# Fitting an antibody to a helical surface of mixed charge

The site on this HEAT repeat domain-containing protein from Sulfolobaceae poses a chemical problem: its helices display aromatic and aliphatic side chains among acids and bases. An antibody Fv has to cover the nonpolar patches while accommodating charges that are costly to strip of water. Every structure and binding effect described here is a model prediction, not an experimental finding.

Target sequence: MDSTEDLIKELESKDREIKHEAWLKVERLVESGDLKLLLSLLCFRDHGTRYRAWNLLAKYLHSISNDELRDKVNCLLEMLKDDDVNVRRLVWYSTLPQLHHLLDPAKVRELKRYCLEVMEGDWKELLEETCRDV

Starting Fv sequences: VH: EVQLVQSGAEVKKPGESLKISCKGSGYTFTRYIMGWVRQMPGKGLEWMGIIFTRRGRTRYSPSFQGQVTISADKSISTAYLQWSSLKASDTAMYYCARQSRYPSLLALAIWGQGTMVTVSS VL: DIQMTQSPSTLSASVGDRVTITCRASQSVSFLLAWYQQRPGKAPKLLIYKDFDRQSGVPSRFSGSGSGTEFTLTISSLQPDDFATYYCQHTLLSPSGLTFGQGTKVEIK

This is the structural model for those sequences.
């Protein structure tokens, strides 16, 4: 029950409550110092969990070296193409601005069209500065 | 310290105009969105609209479109809520609240103290 | 347009009780659900954002859960300062804007 392997299986559960309770366990472990667990979720297969892991990471950036994050950045950038438009918009609006120091500007500029594709209606004002600075 | 300080309570008659204010301090005003929330006496919270403070673009709840004007003066870090002709039904507490871009994404993390507006004959 | 419905409208409880409040949305608002507390005579205060992330300074007895269209706020052991009204809100801007639930008043039994 308390093994990392069991927790990973629960995070992959199709049962929303099992998956949610597993995520709460992740948050508690990370808060208590288990940053290796957090790093292991940055490329997690389930994109909802991956998104939450990257956002949780923002709270701990001072405790994690850029070297530890370098080979995982592409897993974040993949979410700019996620099927869920809310995930795409939220990664641009909230996640990437907090993590810009990890990003190769040339790589992000290659993805600018995805920012522009979701910059519609009310999201235009929210994303205009972000998309412009890419 | 991030603060939103609203103008004082108002007692008005129907048909009068009114402009109430919300001054932000302790942060860069133009980097955040300001929202307005109405609370009628004994009732719940109602989102009225927002202003994107950098360029002044507004978005209103359908219930409030055409009923109020939201504006801002970024040179003094102040947002406004304005009526051209008050009605008794405008009697309510009005809050400004700042939306946090991150981590709390569009949630209203910082609130003003409220401005009570009373409209009566 | 996204409608937000809270239940119950009023809840009577004692200090130490576990309290659960439910919020339902007419369409999915995953990642975009917030909870607020409003004590009598005070401005609202953000408790939970992004479905279940606690705002800085919020005690751990407050927790959020849920996804999609159904969310809950739980207070694991009610304290005297927790007698207040609680609101959910979706923060999705398109095209309906932002909507609060109607509120849940937590009262002393």
């Amino acid at each position: 029950m308390d093994s990392t392997e069991d927790l990973i299986k629960e995070l992959e559960s199709k049962d929303r409550e099992i998956k949610h309770e597993a995520w709460l366990k992740v948050e508690r472990l990370v808060e208590s110092g288990d940053l290796k667990l957090l790093l292991s979720l940055l490329c997690f297969r389930d994109h909802g969990t991956r998104y939450r892991a990257w956002n949780l990471l923002a709270k701990y950036l001072h405790s994690i070296s850029n070297d530890e994050l370098r080979d995982k950045v592409n897993c974040l950038l993949e979410m700019l193409k996620d099927d869920d438009v809310n995930v795409r918009r939220l990664v641009w609006y909230s996640t990437l601005p907090q993590l810009h120091h990890l990003l190769d500007p040339a790589k992000v500029r290659e993805l600018k069209r995805y920012c522009l594709e979701v910059m519609e209606g009310d999201w235009k004002e929210l994303l205009e500065e972000t998309c412009r600075d890419v | 310290e991030v603060q939103l300080v609203q103008s004082g309570a108002e007692v008005k008659k129907p048909g009068e105009s009114l402009k109430i204010s919300c001054k932000g301090s302790g942060y860069t005003f133009t980097r955040y969105i300001m929202g307005w929330v109405r609370q009628m006496p004994g009732k719940g919270l109602e989102w009225m609209g927002i202003i994107f403070t950098r360029r002044g673009r507004t978005r209103y709840s359908p219930s409030f479109q055409g009923q109020v004007t939201i504006s801002a003066d970024k040179s003094i870090s102040t947002a406004y809520l304005q009526w051209s002709s008050l009605k008794a039904s405008d009697t309510a507490m009005y809050y400004c609240a700042r939306q946090s871009r991150y981590p709390s994404l569009l949630a209203l993390a910082i609130w003003g103290q409220g401005t009570m507006v009373t409209v009566s004959s | 347009d996204i409608q937000m419905t809270q239940s119950p409208s009023t809840l009577s409880a004692s200090v130490g009780d576990r309290v659960t409040i439910t919020c339902r949305a007419s369409q999915s608002v995953s990642f975009l659900l917030a909870w607020y507390q409003q004590r009598p005579g005070k401005a609202p205060k953000l408790l939970i954002y992004k479905d279940f992330d606690r705002q800085s300074g919020v005690p751990s007895r407050f927790s959020g859960s849920g996804s999609g269209t159904e969310f809950t706020l739980t207070i694991s052991s009610l304290q005297p300062d927790d007698f207040a009204t609680y609101y959910c809100q979706h923060t999705l801007l398109s095209p309906s804007g932002l909507t609060f639930g109607q509120g849940t008043k937590v009262e002393i039994k």

Numbering is sequential along each chain. Binder residues are marked VH or VL, and unmarked residues belong to the target. Each candidate is built on the running best, initially the starting design, and compared with it.

## Candidate 1: VL Phe31→Leu + Phe52→Tyr + Asp53→Lys

VL Phe31 in CDR-L1 lies against Tyr51, Arg52, Val87 and Leu90. In CDR-L2, VL Phe52 meets His20 and Arg52, while VL Asp53 sits near the like-charged Glu27.

The combination is computed to be unfavorable and is set aside. It yields no reliable pose to inspect. Losing a broad aromatic face may outweigh any relief of repulsion, but the substitutions cannot be judged separately.

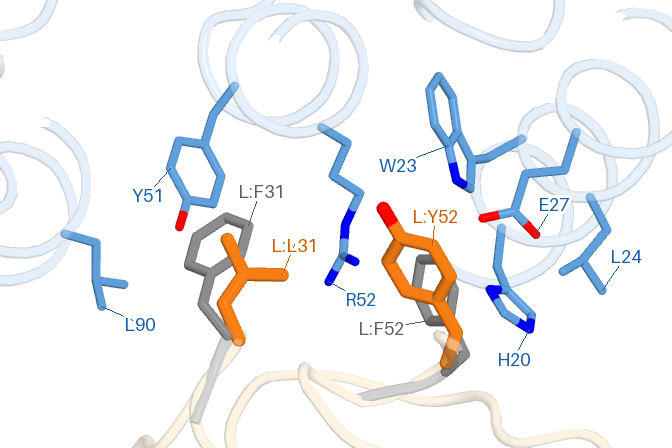
VL Phe31→Leu and Phe52→Tyr are overlaid on the earlier pose near His20, Tyr51, Arg52 and Leu90, with old side chains gray, new ones orange and target residues blue. These views use one predicted model apiece and draw its polar contacts as dashes; the text counts only contacts that most of the models share.

## Candidate 2: VH Arg101→Met

VH Arg101 in CDR-H3 rests on Tyr93. Methionine offers a long, flexible side chain without the charge.

This substitution is predicted to be deleterious, so arginine stays. The complex cannot be placed with confidence, though the result suggests that arginine supplies more than nonpolar length.

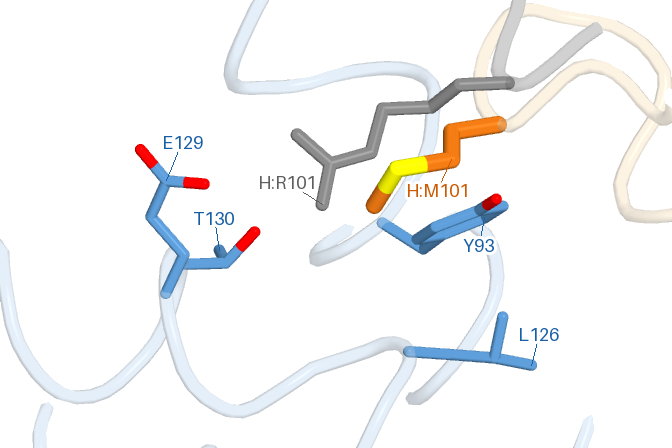
VH Arg101→Met is shown with Tyr93, Leu126, Glu129 and Thr130.

## Candidate 3: VH Tyr102→Ile + Leu105→Pro + VL Leu93→Phe

In CDR-H3, VH Tyr102 contacts Ser94 and Gln98, and VH Leu105 covers Leu90, Tyr93 and Ser94. VL Leu93 in CDR-L3 touches Asp122 and Leu126.

Together they are computed to be strongly favorable, and all three enter the running best. VH Ile102 keeps Gln98, VH Pro105 keeps the leucine's partners, and VL Phe93 leans on Leu126. Since the contacts do not expand, the gain may come from fit or from proline stiffening the loop. This candidate alone cannot assign the credit.

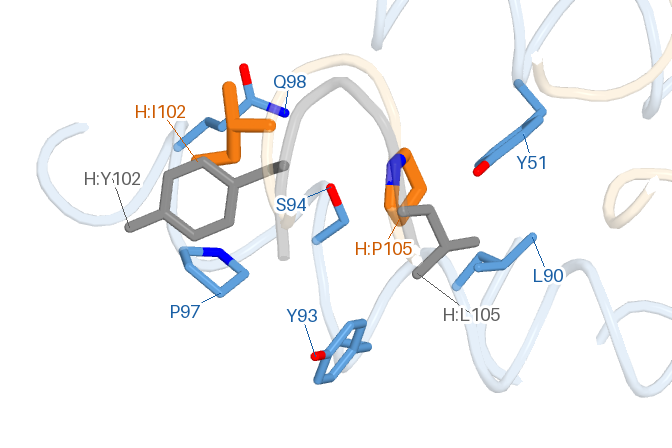
VH Leu105→Pro and Tyr102→Ile appear beside Leu90, Tyr93, Ser94 and Gln98.

## Candidate 4: VH Ser104→Asp

VH Ser104 immediately precedes the new proline and has no lasting contact with the target.

Aspartate here is predicted to be deleterious and is dropped. It finds no partner either. VH Pro103 gains a backbone hydrogen bond to Ser94, but VH Pro105 loses Ser94 and VH Leu106 loses Tyr93. A residue that never settles against the target can apparently still influence how its neighbors sit.

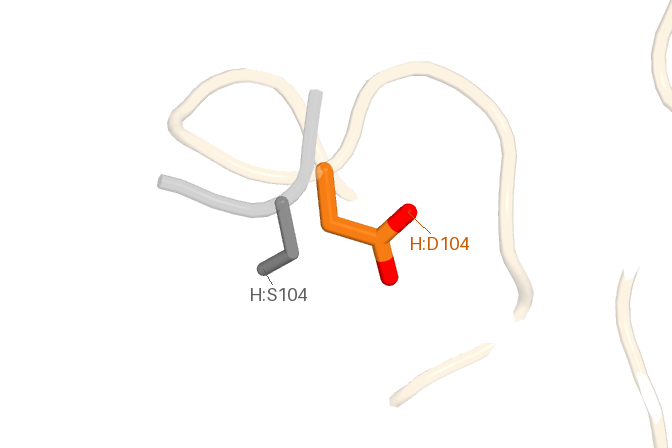
VH Ser104→Asp is shown with no target residue close enough to draw.

## Candidate 5: VH Arg59→Lys + Arg101→Ile + VL Asp53→Gln

VH Arg59 in CDR-H2 forms salt bridges with Asp122 and Glu125. VH Arg101 lies on Tyr93, hydrogen-bonds to that residue's backbone and uses its own backbone to bond with Ser94. VL Asp53, though near Glu27, pairs with Arg52.

The set is computed to be unfavorable and is not kept. VH Lys59 retains only Asp122, VH Ile101 touches Tyr93 without the hydrogen bonds, and VL Gln53 trades its salt bridge for contact with Asn55. Any of these polar losses could contribute.

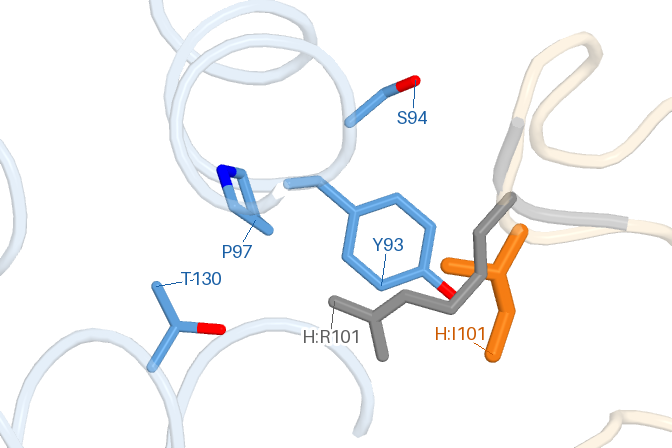
VH Arg101→Ile is drawn with Tyr93, Ser94, Pro97 and Thr130.

## Candidate 6: VH Arg101→Gly + Pro103→Tyr + VL Phe31→Tyr

VH Arg101 engages Tyr93 and Ser94, whereas VH Pro103 has no steady partner. VL Phe31 now sits against Gly48, Tyr51, Asp84 and Val87.

The predicted effect is deleterious, leaving the running best unchanged. VH Tyr103 reaches Ser94, Pro97 and Gln98, and VL Tyr31 meets Tyr51, Arg52, Val87 and Leu90. However, VH Gly101 disengages, VH Ile102 leaves Gln98, and VH Pro105 leaves Tyr93 and Ser94. The new contacts seem not to repay the disturbance to CDR-H3.

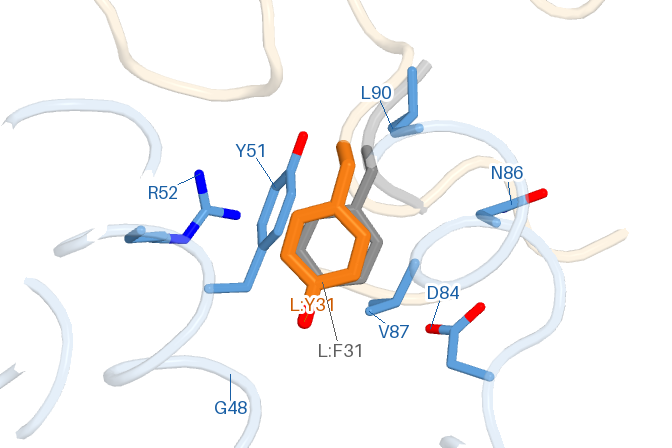
VL Phe31→Tyr is shown among Tyr51, Arg52, Asp84, Val87 and Leu90.

## Candidate 7: VH Pro103→Tyr

Here VH Pro103, which makes no persistent target contact, is replaced on its own.

Tyrosine is computed to be unfavorable, and proline remains. The ring only grazes Ser94. Despite new polar contacts, including a salt bridge from VH Arg101 to Glu129, VH Pro105 loses Ser94 and VH Leu106 loses Tyr93 and Trp123. Proline probably helps shape the loop for that packing.

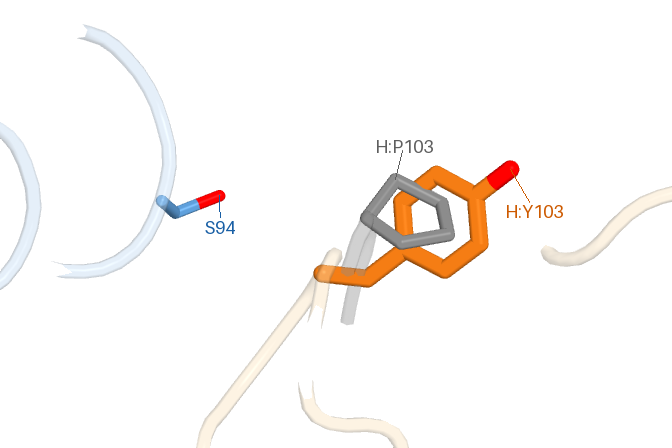
VH Pro103→Tyr appears near Ser94, with the old binder overlaid on the new pose.

## Candidate 8: VL Asp51→Glu

VL Asp51 in CDR-L2 forms a salt bridge with Arg52. Glutamate carries the same charge one methylene farther out.

The substitution is predicted to be neutral and is not adopted. The bridge survives, and among other shifts VL Phe93 gains Trp123 while VH Leu106 loses Tyr93. The acid's exact reach appears to matter little.

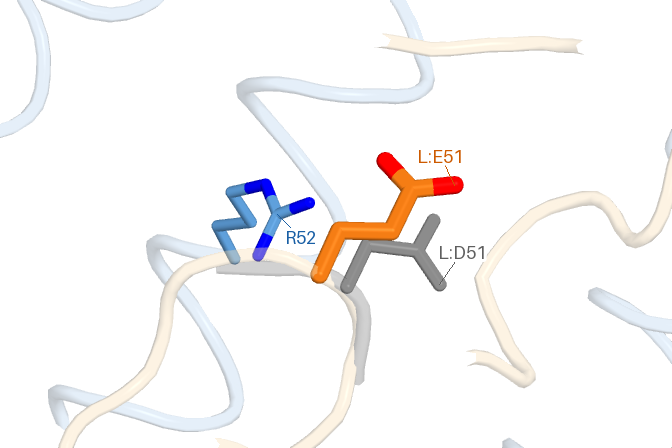
VL Asp51→Glu is shown beside Arg52.

## Candidate 9: VH Arg101→Ser + Leu106→Trp + VL Pro95→Asp

VH Arg101 holds Tyr93 and Ser94, and VH Leu106 nestles among Tyr93, Trp123 and Leu126. VL Pro95 in CDR-L3 just brushes Asp122.

This trio is computed to be strongly unfavorable and is discarded. With no dependable pose, the causes are conjecture: serine removes arginine's reach, tryptophan may crowd the nonpolar patch, and aspartate may repel Asp122.

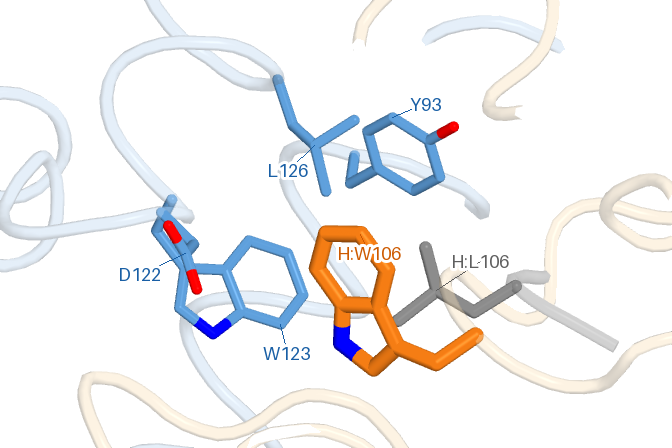
VH Leu106→Trp is drawn with Tyr93, Asp122, Trp123 and Leu126.

## Candidate 10: VH Leu106→Glu + VL Asp51→Tyr + Phe52→Lys

VH Leu106 occupies the patch formed by Tyr93, Trp123 and Leu126. VL Asp51 pairs with Arg52, and VL Phe52 lies against His20, Trp23 and Arg52.

The prediction is strongly deleterious, so none is carried forward. Again the pose is uncertain. Burying glutamate in a nonpolar patch and placing lysine beside Arg52 are both plausible costs, and the tyrosine's share is unknown.

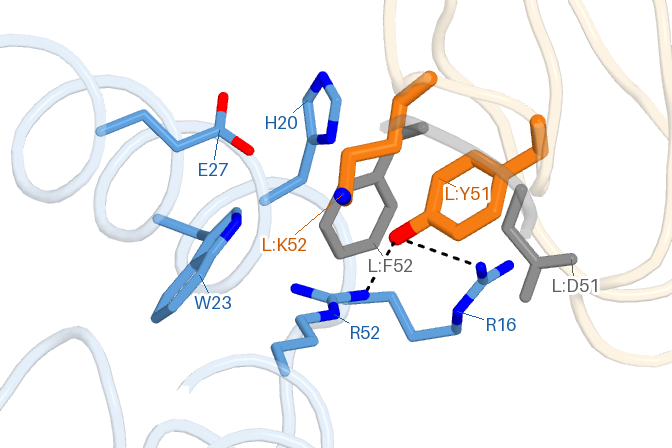
VL Phe52→Lys and Asp51→Tyr appear with His20, Trp23, Glu27 and Arg52.

## Candidate 11: VL Asp51→Ala

Alanine removes the carboxylate through which VL Asp51 pairs with Arg52.

The change is predicted to be beneficial and joins the running best. VL Ala51 has no stable target contact. VL Ser30 gains a hydrogen bond to Asp84, VL Phe31 reaches Asn86 and VL Phe93 meets Trp123, although VH Leu106 loses Tyr93 and the VL backbone gives up bonds to Asn86 and Arg52.

With either acid, the salt bridge may fail to repay the cost of shedding water. A small neutral residue may also let nearby loops settle differently.

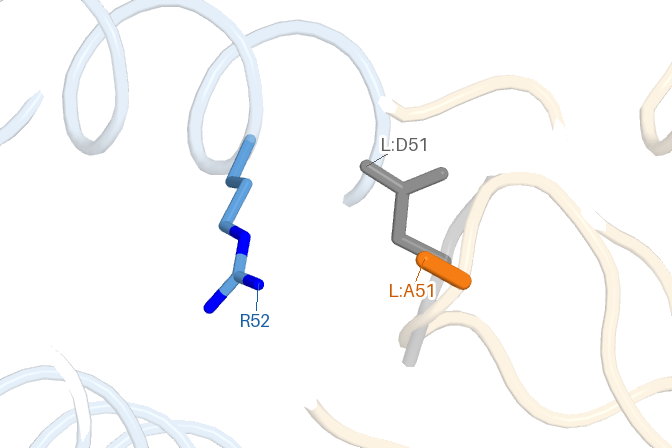
VL Asp51→Ala is shown next to Arg52.

## Candidate 12: VH Pro105→Leu

VH Pro105 sits on Leu90, Tyr93 and Ser94. This substitution restores the starting residue.

The reversion is computed to be strongly unfavorable, and proline is retained. No trustworthy pose emerges, but the test isolates proline's value in this background. Because leucine originally touched the same residues, the advantage probably lies in proline's compact shape or constrained backbone.

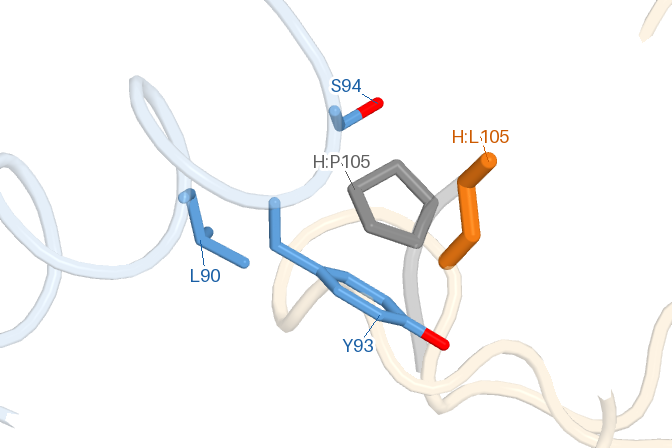
VH Pro105→Leu is overlaid on the earlier pose beside Leu90, Tyr93 and Ser94.

## Candidate 13: VH Arg101→Gly

Besides its contacts with Tyr93 and Ser94, VH Arg101 now hydrogen-bonds to Thr130.

Glycine alone is predicted to be deleterious and is not taken up. It scarcely reaches Tyr93. VH Gln99 and VH Ile102 move onto that residue, but VH Pro105 loses Ser94, VH Leu106 loses Trp123 and VH Ile33 loses Leu126. Arginine likely steadies the surrounding interface as well as making its own bonds.

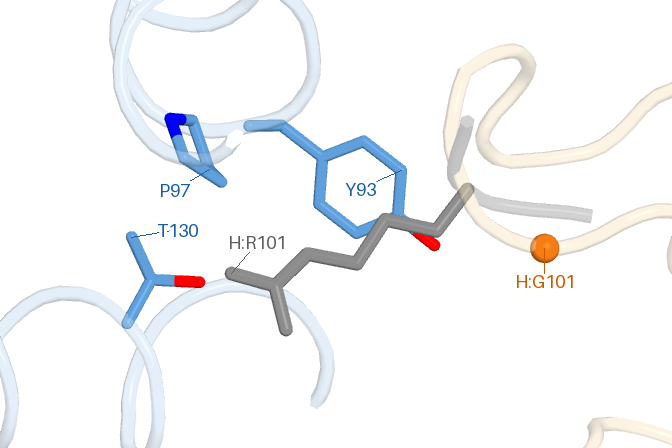
VH Arg101→Gly is drawn with Tyr93, Pro97 and Thr130.

## Candidate 14: VL Phe93→Met

VL Phe93 presses its ring against Asp122, Trp123 and Leu126.

Methionine is computed to be favorable and becomes part of the running best. It keeps the same partners, while neighboring VL Ser94 gains contact with Asp122, including a backbone hydrogen bond. A flexible, unbranched side chain may fill this space while letting CDR-L3 approach more closely.

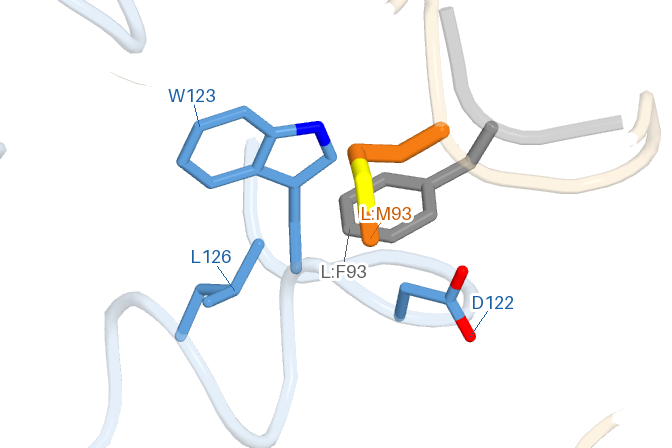
VL Phe93→Met appears among Asp122, Trp123 and Leu126.

## Candidate 15: VH Arg101→Gly

With VL Met93 in place, VH Arg101 still rests on Tyr93 and bonds through its backbone to Ser94.

In this background glycine is predicted to be strongly deleterious, so arginine stays. Contact with Tyr93 becomes marginal. VH Arg54 gains a salt bridge to Glu129, but VH Phe52 loses Leu126, VH Pro105 loses Ser94 and VH Leu106 loses Leu90. The spread of losses again suggests an anchoring role.

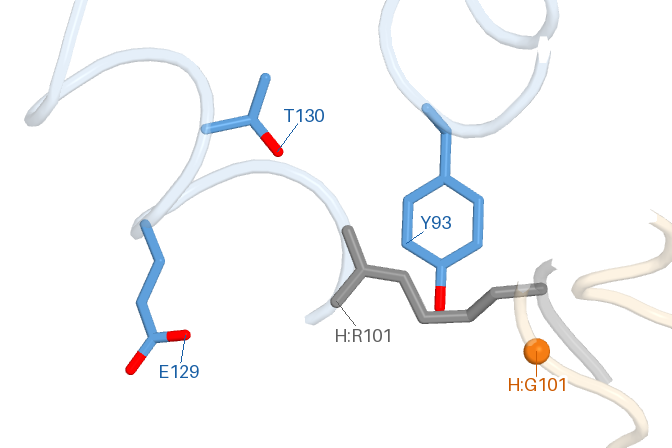
VH Arg101→Gly is shown with Tyr93, Glu129 and Thr130.

## The resulting design

The best design overall is candidate 14, carrying VH Tyr102→Ile + Leu105→Pro + VL Asp51→Ala + Leu93→Met. It is computed to be strongly favorable relative to the start, with a confidently modelled interface.

Final Fv sequences: VH: EVQLVQSGAEVKKPGESLKISCKGSGYTFTRYIMGWVRQMPGKGLEWMGIIFTRRGRTRYSPSFQGQVTISADKSISTAYLQWSSLKASDTAMYYCARQSRIPSPLALAIWGQGTMVTVSS VL: DIQMTQSPSTLSASVGDRVTITCRASQSVSFLLAWYQQRPGKAPKLLIYKAFDRQSGVPSRFSGSGSGTEFTLTISSLQPDDFATYYCQHTLMSPSGLTFGQGTKVEIK

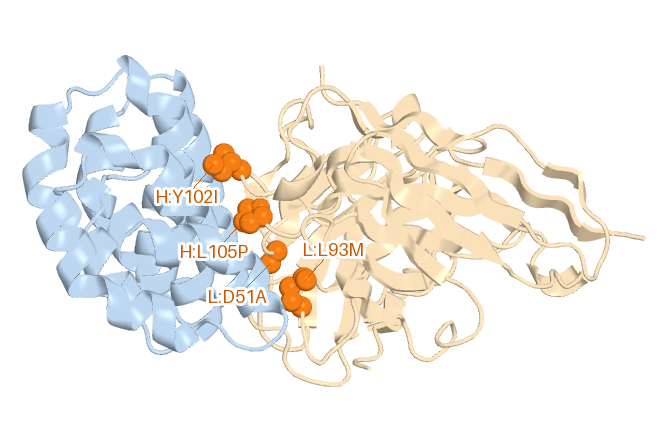
The final complex shows the target in pale blue, the binder in pale orange and side chains that differ from the start as orange spheres.

## What this target wants from a binder

The predictions favor a well-shaped CDR-H3 over Leu90, Tyr93 and Ser94. The clearest preferences are arginine at VH 101 and proline at VH 105, supported by VH Pro103 and VH Ser104. Against Trp123 and Leu126, they favor flexible, nonpolar methionine at VL 93. At VL 51, alanine is preferred to either acid.

Other positions carry the modelled interface but lack isolated tests. VH Leu106 covers Leu90 and Trp123, and VH Ile102 meets Gln98. Aromatic rings at VL 31, VL 52 and VH 52 lie on Tyr51, Arg52 and Leu126, respectively. Arginines at VH 31, 55, 57 and 59 complement the acidic stretch of Asp122, Glu125, Glu128 and Glu129.

The predictions argue against removing VH Arg101, or placing tyrosine at VH 103, aspartate at VH 104 or leucine at VH 105. More tentatively, they discourage bulk or charge at VH 106 and a positive charge at VL 52. Across this site, they favor preserving loop shape and nonpolar packing over adding polar contacts at their expense.